Q: How does a binder grip a site that mixes greasy helical surfaces with an acidic side chain and exposed backbone? The target is a LuxR family transcriptional regulator from Brevibacillus, and the binder is a nanobody, numbered sequentially rather than by an antibody scheme.

Target: MTENQLLDKLMNGVSEKYGLTPQESKVLAMLLQGYSIPQVAVHLEVSPYTAEKHSQTVLRKLNIMYKRELPFWLLKEMETVKGMVKL

Starting nanobody: EVQLVESGGGLVQPGGSLRLSCAASGFTFRLFAMSWVRQAPGKGLEWIGRINLFGETGYNPSLKSLVTISRDNSKNTLYLQMNSLRAEDTATYYCAKNRGALGFIPGTDGLDYWGQGTTVTVSS

Predicted complex (target, then binder):
């Protein structure tokens, strides 16, 4: 499975589970990859303010408070999903 | 505070091999993607590759056959194995922390903390 296929599969599952819009899913994917908010803003062609608002909405939907919790959230999420990804 | 300290650089002969280490502290190492980047004298930065929190690696296609990245989470250490070294591999090699867990971005855009580098010289 390529890195792009893994990311796509993860985002589809997470988006459905947490009710993320397509834009919010793009923001989450970029944050998980390590992009900063200014970089997210550039890639999505929105203001940094708008990108930050999207990021805060994503965090709220994931039930976490800070972007720095995302790596830990991802680890826990993937451990929960391991059985669902097994064949 | 985040600290990254590279070691293992030095003089090697053409055709030789070398393993670089990067000792990490000040953050929960196992949760983040980590990268190696190099800079030859008078040149720009060249991203070598990364390893994510799951241990999956991605490499610069031009270097893929020459390098292997690994990590030991119990020792908070990142490694770069280099083989069949050539004069053009002479560079300062940097360890860098990715801001995120996955680091699927090729290049340096996701890197928030850098070590001071270790110098590798490939010469007779």
């Amino acid at each position: 499975m390529t890195e792009n296929q893994l990311l796509d599969k993860l985002m589809n599952g997470v988006s459905e589970k947490y009710g993320l819009t397509p834009q919010e899913s793009k923001v989450l994917a970029m944050l998980l990859q390590g992009y900063s908010i200014p970089q997210v803003a550039v890639h999505l062609e929105v203001s940094p303010y708008t990108a930050e608002k999207h990021s805060q909405t994503v965090l709220r939907k994931l039930n976490i408070m800070y972007k720095r919790e995302l790596p830990f959230w991802l680890l826990k999420e993937m451990e929960t999903v391991k059985g669902m990804v097994k064949l | 505070e985040v600290q990254l300290v590279e070691s293992g650089g030095g003089l090697v002969q053409p055709g030789g091999s070398l393993r670089l280490s990067c000792a990490a502290s000040g953050f929960t190492f196992r949760l983040f993607a980590m990268s190696w980047v190099r800079q030859a004298p008078g040149k720009g930065l060249e991203w070598i590759g990364r390893i994510n929190l799951f241990g999956e690696t991605g490499y610069n296609p031009s270097l893929k056959s020459l390098v292997t990245i690994s990590r030991d989470n119990s020792k908070n250490t990142l490694y770069l194995q280099m083989n069949s070294l050539r004069a053009e591999d002479t560079a300062t090699y940097y360890c860098a922390k990715n801001r995120g867990a996955l680091g699927f971005i090729p290049g340096t855009d996701g890197l928030d903390y850098w070590g001071q580098g270790t110098t590798v010289t490939v010469s007779s």

A: It has to cover the hydrophobic surface while finding partners for the polar groups it buries. All structures and binding effects here are inferred by computation, not measured.

Q: The first step changes Phe104 to Ile in CDR3, where the ring rests against target Glu3, Leu7 and Gln33. Is binding increased, decreased or unchanged?

A: Greatly decreased, by prediction, so the starting design stays. No reliable bound arrangement emerges, leaving no contacts to explain why.

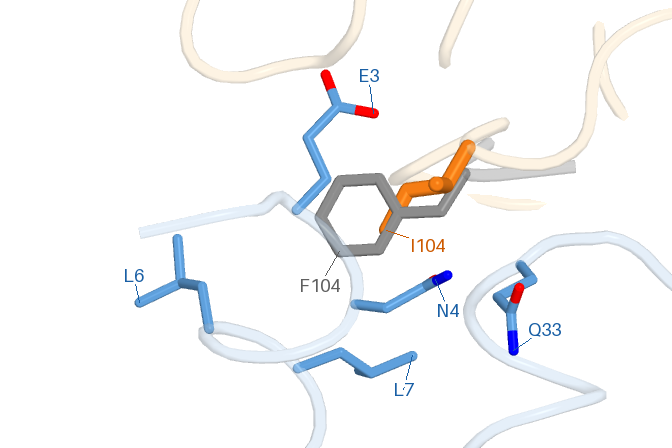
Phe104 to Ile, with the old side chain gray, the new one orange, and target residues, including Glu3, Leu7 and Gln33, blue. These views use one predicted model apiece and draw its polar contacts as dashes; the description keeps to bonds found in a majority of the models.

Q: In CDR2, Arg50 forms a salt bridge with target Glu3. Is Arg50 to His deleterious?

A: No, it is predicted to be advantageous, and this becomes the current lead. Histidine hydrogen-bonds to the same glutamate, perhaps fitting more comfortably than the long arginine.

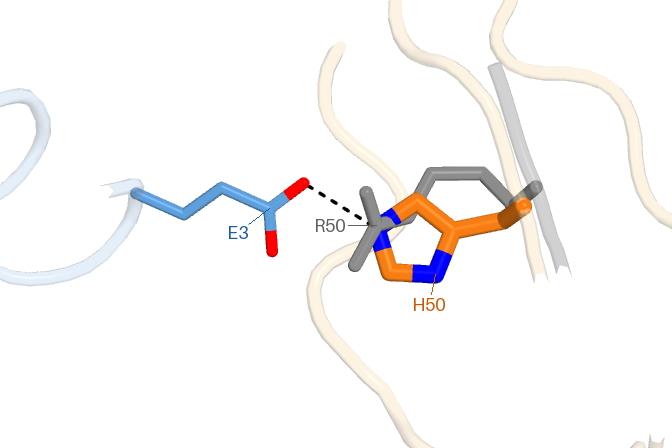
Arg50 to His beside target Glu3.

Q: Gly110 to Lys, at a CDR3 position that grazes target Gly34: keep or toss?

A: Toss; predicted binding worsens. Lysine lies against target Gly34 and Tyr35, but the backbone hydrogen bond between binder Gly103 and target Gln33 disappears, along with some nearby packing. The added bulk may shift this version of the loop.

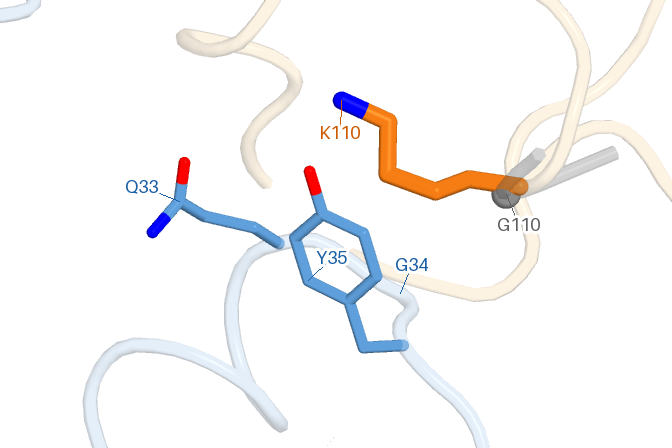
Gly110 to Lys beside target Gln33, Gly34 and Tyr35.

Q: How would you classify Gly110 to Asn, replacing that same lightly touching glycine?

A: Computed binding is greatly decreased. Asparagine hydrogen-bonds to the backbone of target Gln33, while binder Gly103 loses its bond there and neighboring packing thins, apparently a poor trade.

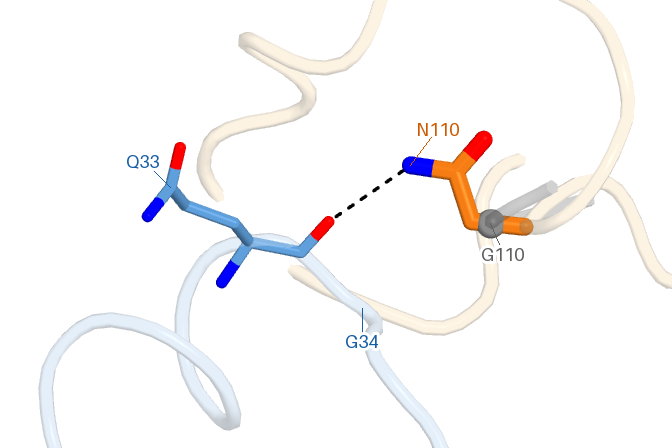
Gly110 to Asn beside target Gln33 and Gly34.

Q: Gly58 in CDR2 hardly reaches target Glu3. Is Gly58 to Ala deleterious?

A: Yes, in the prediction. The methyl adds no real contact, and binder Gly103 loses its bond to target Gln33, suggesting an indirect effect on CDR3.

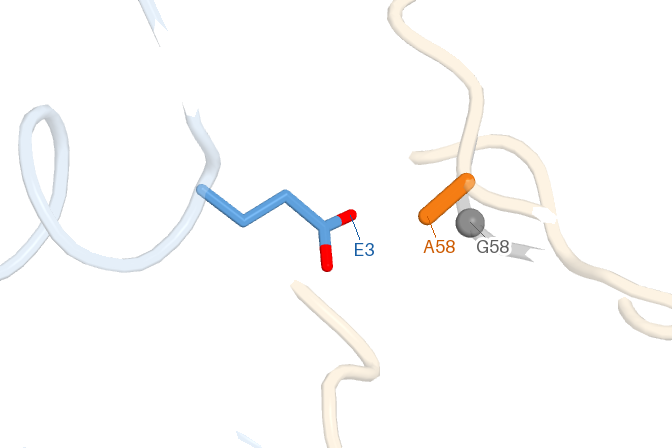
Gly58 to Ala near target Glu3.

Q: Phe104 to Leu replaces the ring lying on target Glu3, Leu7 and Gln33. Keep or toss?

A: Toss; modelled binding worsens. Leucine keeps those partners, and binder Asn52 gains a hydrogen bond to target Glu3. However, binder Glu56 also closes on that glutamate, so repulsion may contribute.

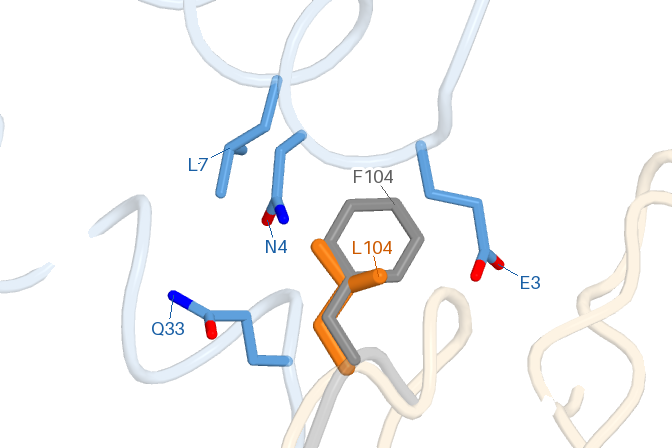
Phe104 to Leu among target Glu3, Leu7 and Gln33.

Q: Binder His50 hydrogen-bonds to target Glu3. Does His50 to Lys increase binding, decrease it or leave it unchanged?

A: A large decrease is predicted. A salt bridge returns, but binder Gly103 loses its backbone bond. Histidine outperforms both lysine and arginine, so shape probably matters more here than charge.

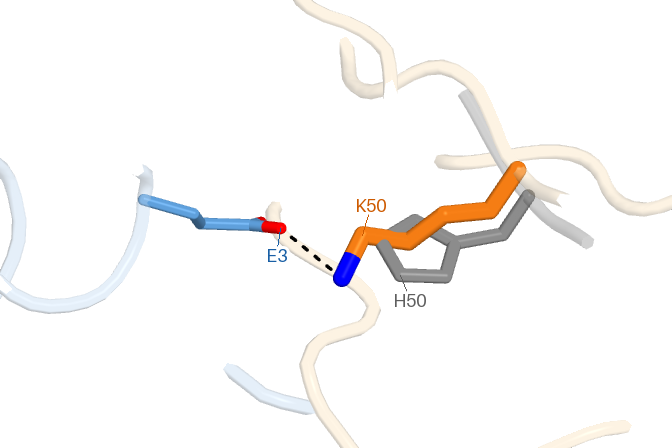
His50 to Lys beside target Glu3.

Q: Ile105 in CDR3 covers target Gln33, Gly34 and Tyr35. Is Ile105 to Leu harmful?

A: Yes, binding is expected to weaken. Leucine retains only the tyrosine contact, and binder Gly103 again loses its bond. Moving the side chain's branch point may spoil the fit.

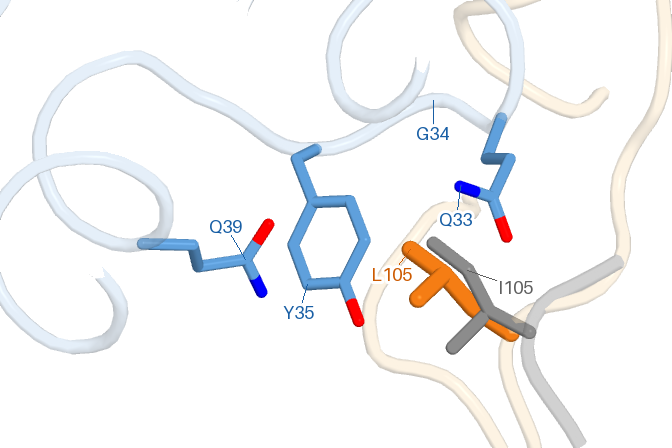
Ile105 to Leu beside target Gln33, Gly34 and Tyr35.

Q: Glu56 to Leu, where CDR2 just brushes target Glu3 and Leu6: keep or toss?

A: Keep; predicted binding improves, making this the current lead. Leucine settles against target Leu6. It plausibly helps both by burying hydrophobic surface and by removing a negative charge near target Glu3.

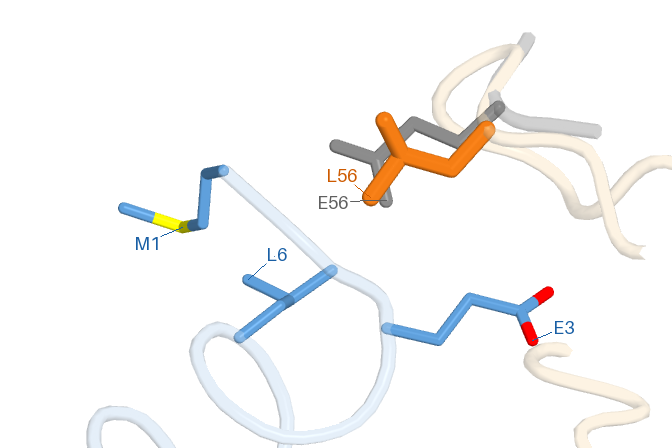
Glu56 to Leu near target Met1, Glu3 and Leu6.

Q: Classify Phe54 to Met, Asn98 to Leu and Phe104 to Met together. The first ring touches target Leu6, Leu74 and Met78, the asparagine bonds to target Gln33's backbone, and the second ring meets target Glu3, Leu7 and Gln33.

A: Predicted binding is greatly decreased. Both methionines find packing partners, but binder Leu98 has no lasting contact. Its side chain cannot hydrogen-bond, a possible cause that this combined step cannot isolate.

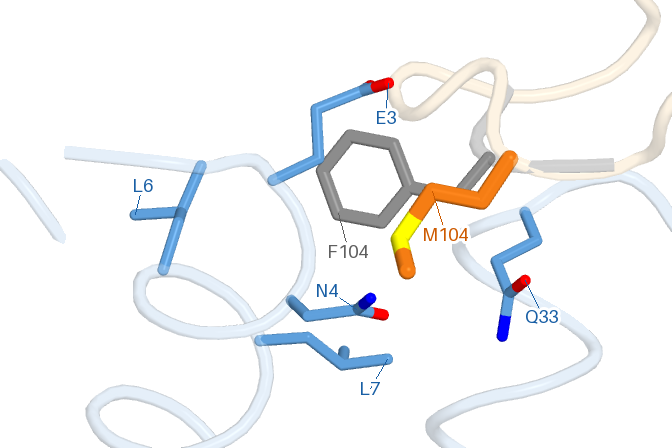
Phe104 to Met among target Glu3, Asn4, Leu7 and Gln33.

Q: Is combining Thr57 to Ser, Asn98 to Phe and Asp109 to Asn deleterious? The threonine skims target Glu3, the asparagine bonds to target Gln33, and the aspartate's backbone bonds to target Gln39.

A: Yes, severely, according to the prediction, which finds no convincing complex. A bulky ring replacing the asparagine could be responsible, but the blame cannot be assigned.

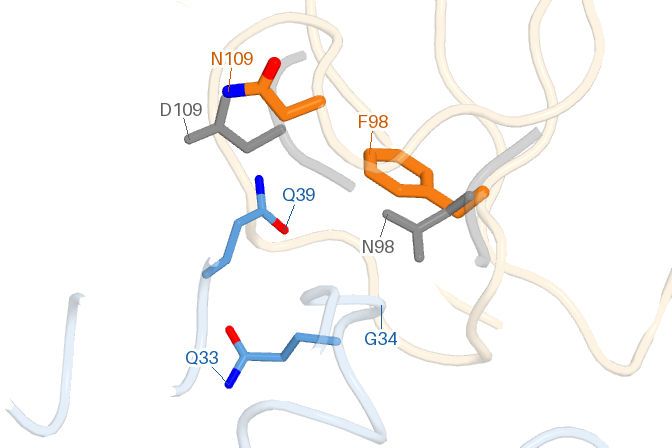
Asn98 to Phe and Asp109 to Asn near target Gln33, Gly34 and Gln39.

Q: Phe54 to Leu replaces the CDR2 ring on target Leu6, Leu74 and Met78. Keep or toss?

A: Either; computed binding is about the same, and the current lead retains phenylalanine. Leucine gives up target Leu74 but reaches target Val85 and Leu87, seemingly an even hydrophobic exchange.

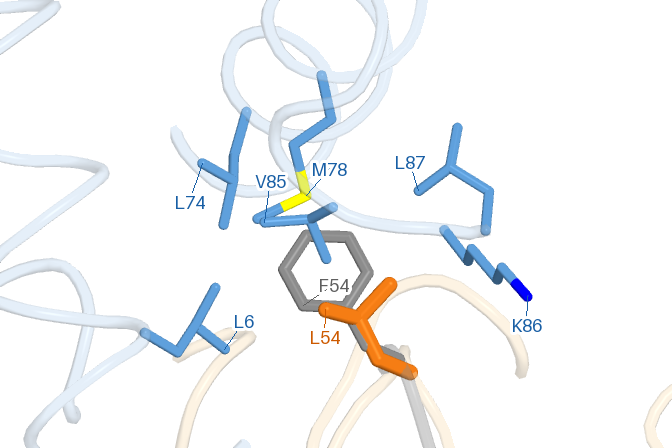
Phe54 to Leu among target Leu6, Leu74, Met78, Val85 and Leu87.

Q: Classify Phe104 to Ile, Ile105 to Met and Gly110 to Lys together. On the target, the ring contacts Glu3, Leu7 and Gln33, the old isoleucine spans Gln33 to Tyr35, and the glycine grazes Gly34.

A: Predicted binding is greatly increased, and all three changes enter the current lead. Binder Ile104 keeps the ring's partners, Met105 makes little contact, and Lys110 now covers target Gln33 to Tyr35. Binder Gly103 releases target Gln33, while target Glu3 gains hydrogen bonds from binder Asn52 and the backbones of Gly103 and Ile104.

The changes at 104 and 110 each hurt alone in earlier backgrounds, so the loop probably rearranges in a way that depends on the combination.

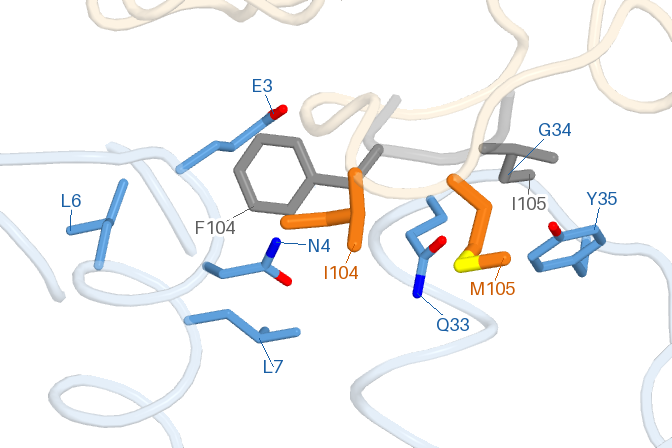
Phe104 to Ile and Ile105 to Met near target Glu3, Leu7, Gln33 and Tyr35.

Q: Are Leu31 to Phe, Leu102 to Ile and Asp109 to Gly jointly deleterious? The first, in CDR1, rests on target Pro71, Phe72 and Leu75, the second meets target Leu32, Gln33 and Leu74, and the third bonds to target Gln39.

A: Yes, strongly so in the model. Binder Phe31 keeps its partners, but Ile102 trades target Leu74 for Leu7. Hydrogen bonds vanish at binder positions 98, 104 and 109, suggesting a disturbed CDR3 without singling out one change.

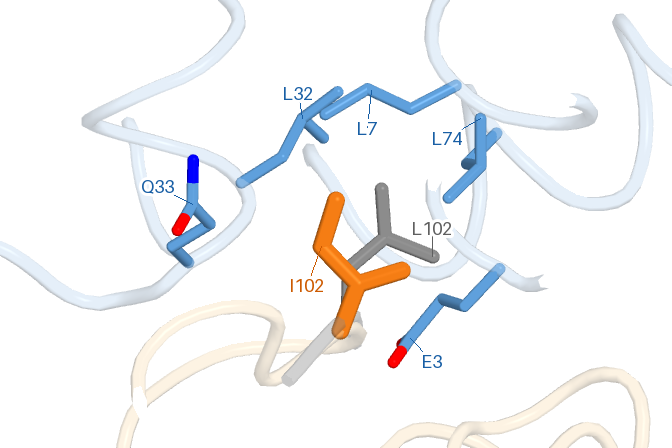
Leu102 to Ile among target Leu7, Leu32, Gln33 and Leu74.

Q: Leu56 to Glu, Arg99 to Ile and Ile104 to Leu: keep or toss? At present, the leucine touches target Glu3 and Leu6, the arginine bonds to target Gly34 and Gln39, and the isoleucine engages target Glu3, Leu7 and Gln33.

A: Toss; expected binding worsens sharply, with no dependable bound structure. Restoring a like charge and removing arginine's hydrogen bonds are both plausible costs.

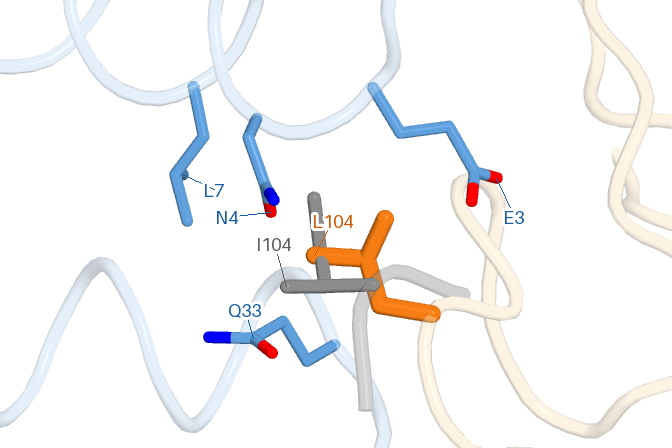
Ile104 to Leu near target Glu3, Leu7 and Gln33.

Q: Which way does binding move with Asn98 to Asp, Ala101 to Val and Met105 to Gly? The asparagine bonds to target Gln33, the alanine pairs backbones with target Leu32 and touches Pro71, and the methionine skims target Gln33 and Tyr35.

A: It is predicted to fall steeply. Valine adds packing on target Leu32 and Leu74, but binder Phe54 and Leu102 lose the latter, perhaps through crowding. Aspartate, lacking an amide donor, drops the hydrogen bond, and glycine makes no stable contact. Their separate effects are unknown.

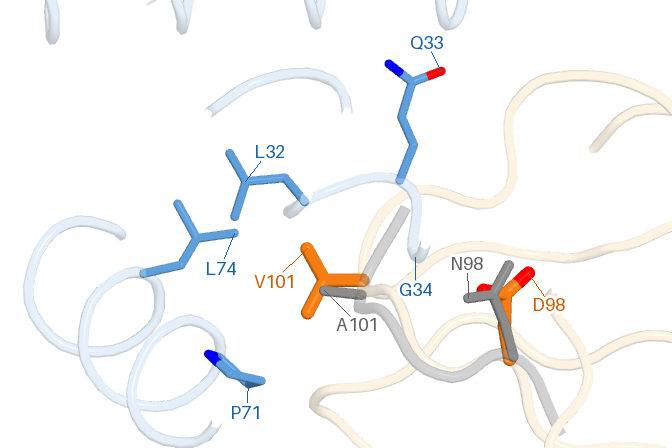
Ala101 to Val and Asn98 to Asp near target Leu32, Gln33, Pro71 and Leu74.

Q: Binder Leu102 pairs backbones with target Leu32 and nestles among target Leu32, Gln33 and Leu74. Is Leu102 to Gln deleterious?

A: Yes, the computed loss is large. The backbone pairing survives, but packing on target Leu32 goes, as does binder Asn98's hydrogen bond. A polar amide probably suits this greasy spot poorly.

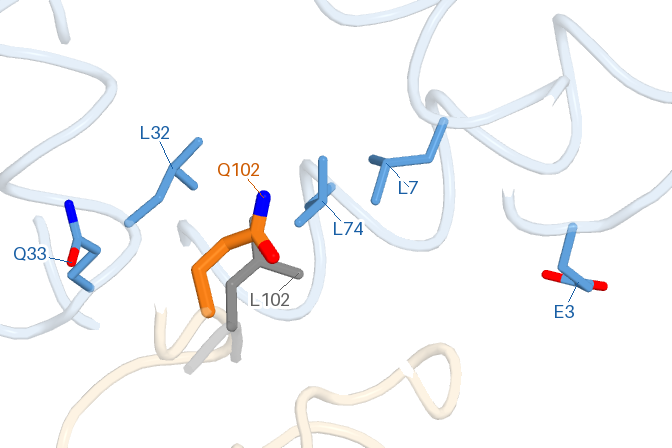
Leu102 to Gln among target Leu32, Gln33 and Leu74.

Q: Which design is best overall?

A: The one carrying Arg50 to His, Glu56 to Leu, Phe104 to Ile, Ile105 to Met and Gly110 to Lys. It is predicted to bind far better than the start, with a confidently modelled interface.

Final nanobody: EVQLVESGGGLVQPGGSLRLSCAASGFTFRLFAMSWVRQAPGKGLEWIGHINLFGLTGYNPSLKSLVTISRDNSKNTLYLQMNSLRAEDTATYYCAKNRGALGIMPGTDKLDYWGQGTTVTVSS

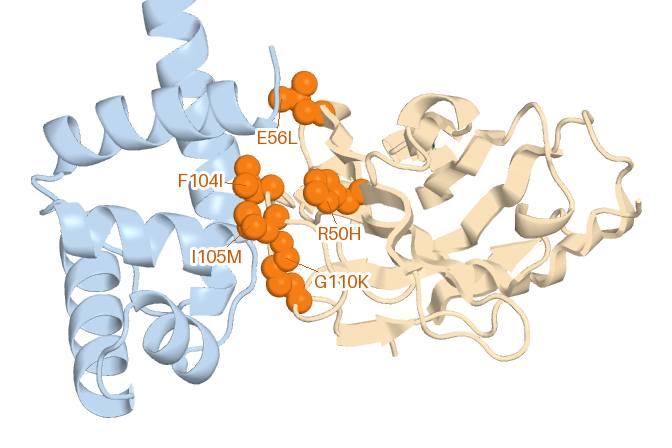
The final complex, with the target pale blue, the binder pale orange and the changed side chains as orange spheres.

Q: What does this target want from a binder?

A: The predictions favor hydrophobic side chains against its helices, at binder positions 31, 53, 54, 56 and 102, with phenylalanine or leucine serving at 54. Around target Glu3, they favor hydrogen bonds from binder His50, Asn52 and the CDR3 backbone. The target backbone from Leu32 to Gly34 is held by binder Asn98 and Arg99 and the backbones of Ala101 and Leu102. Binder Ile104, Met105 and Lys110 are favored as a set.

The predictions argue against a long cation at binder position 50, an acid at 56 and a polar group at 102. Replacing binder Asn98 also looks risky, although that evidence comes only from combined changes.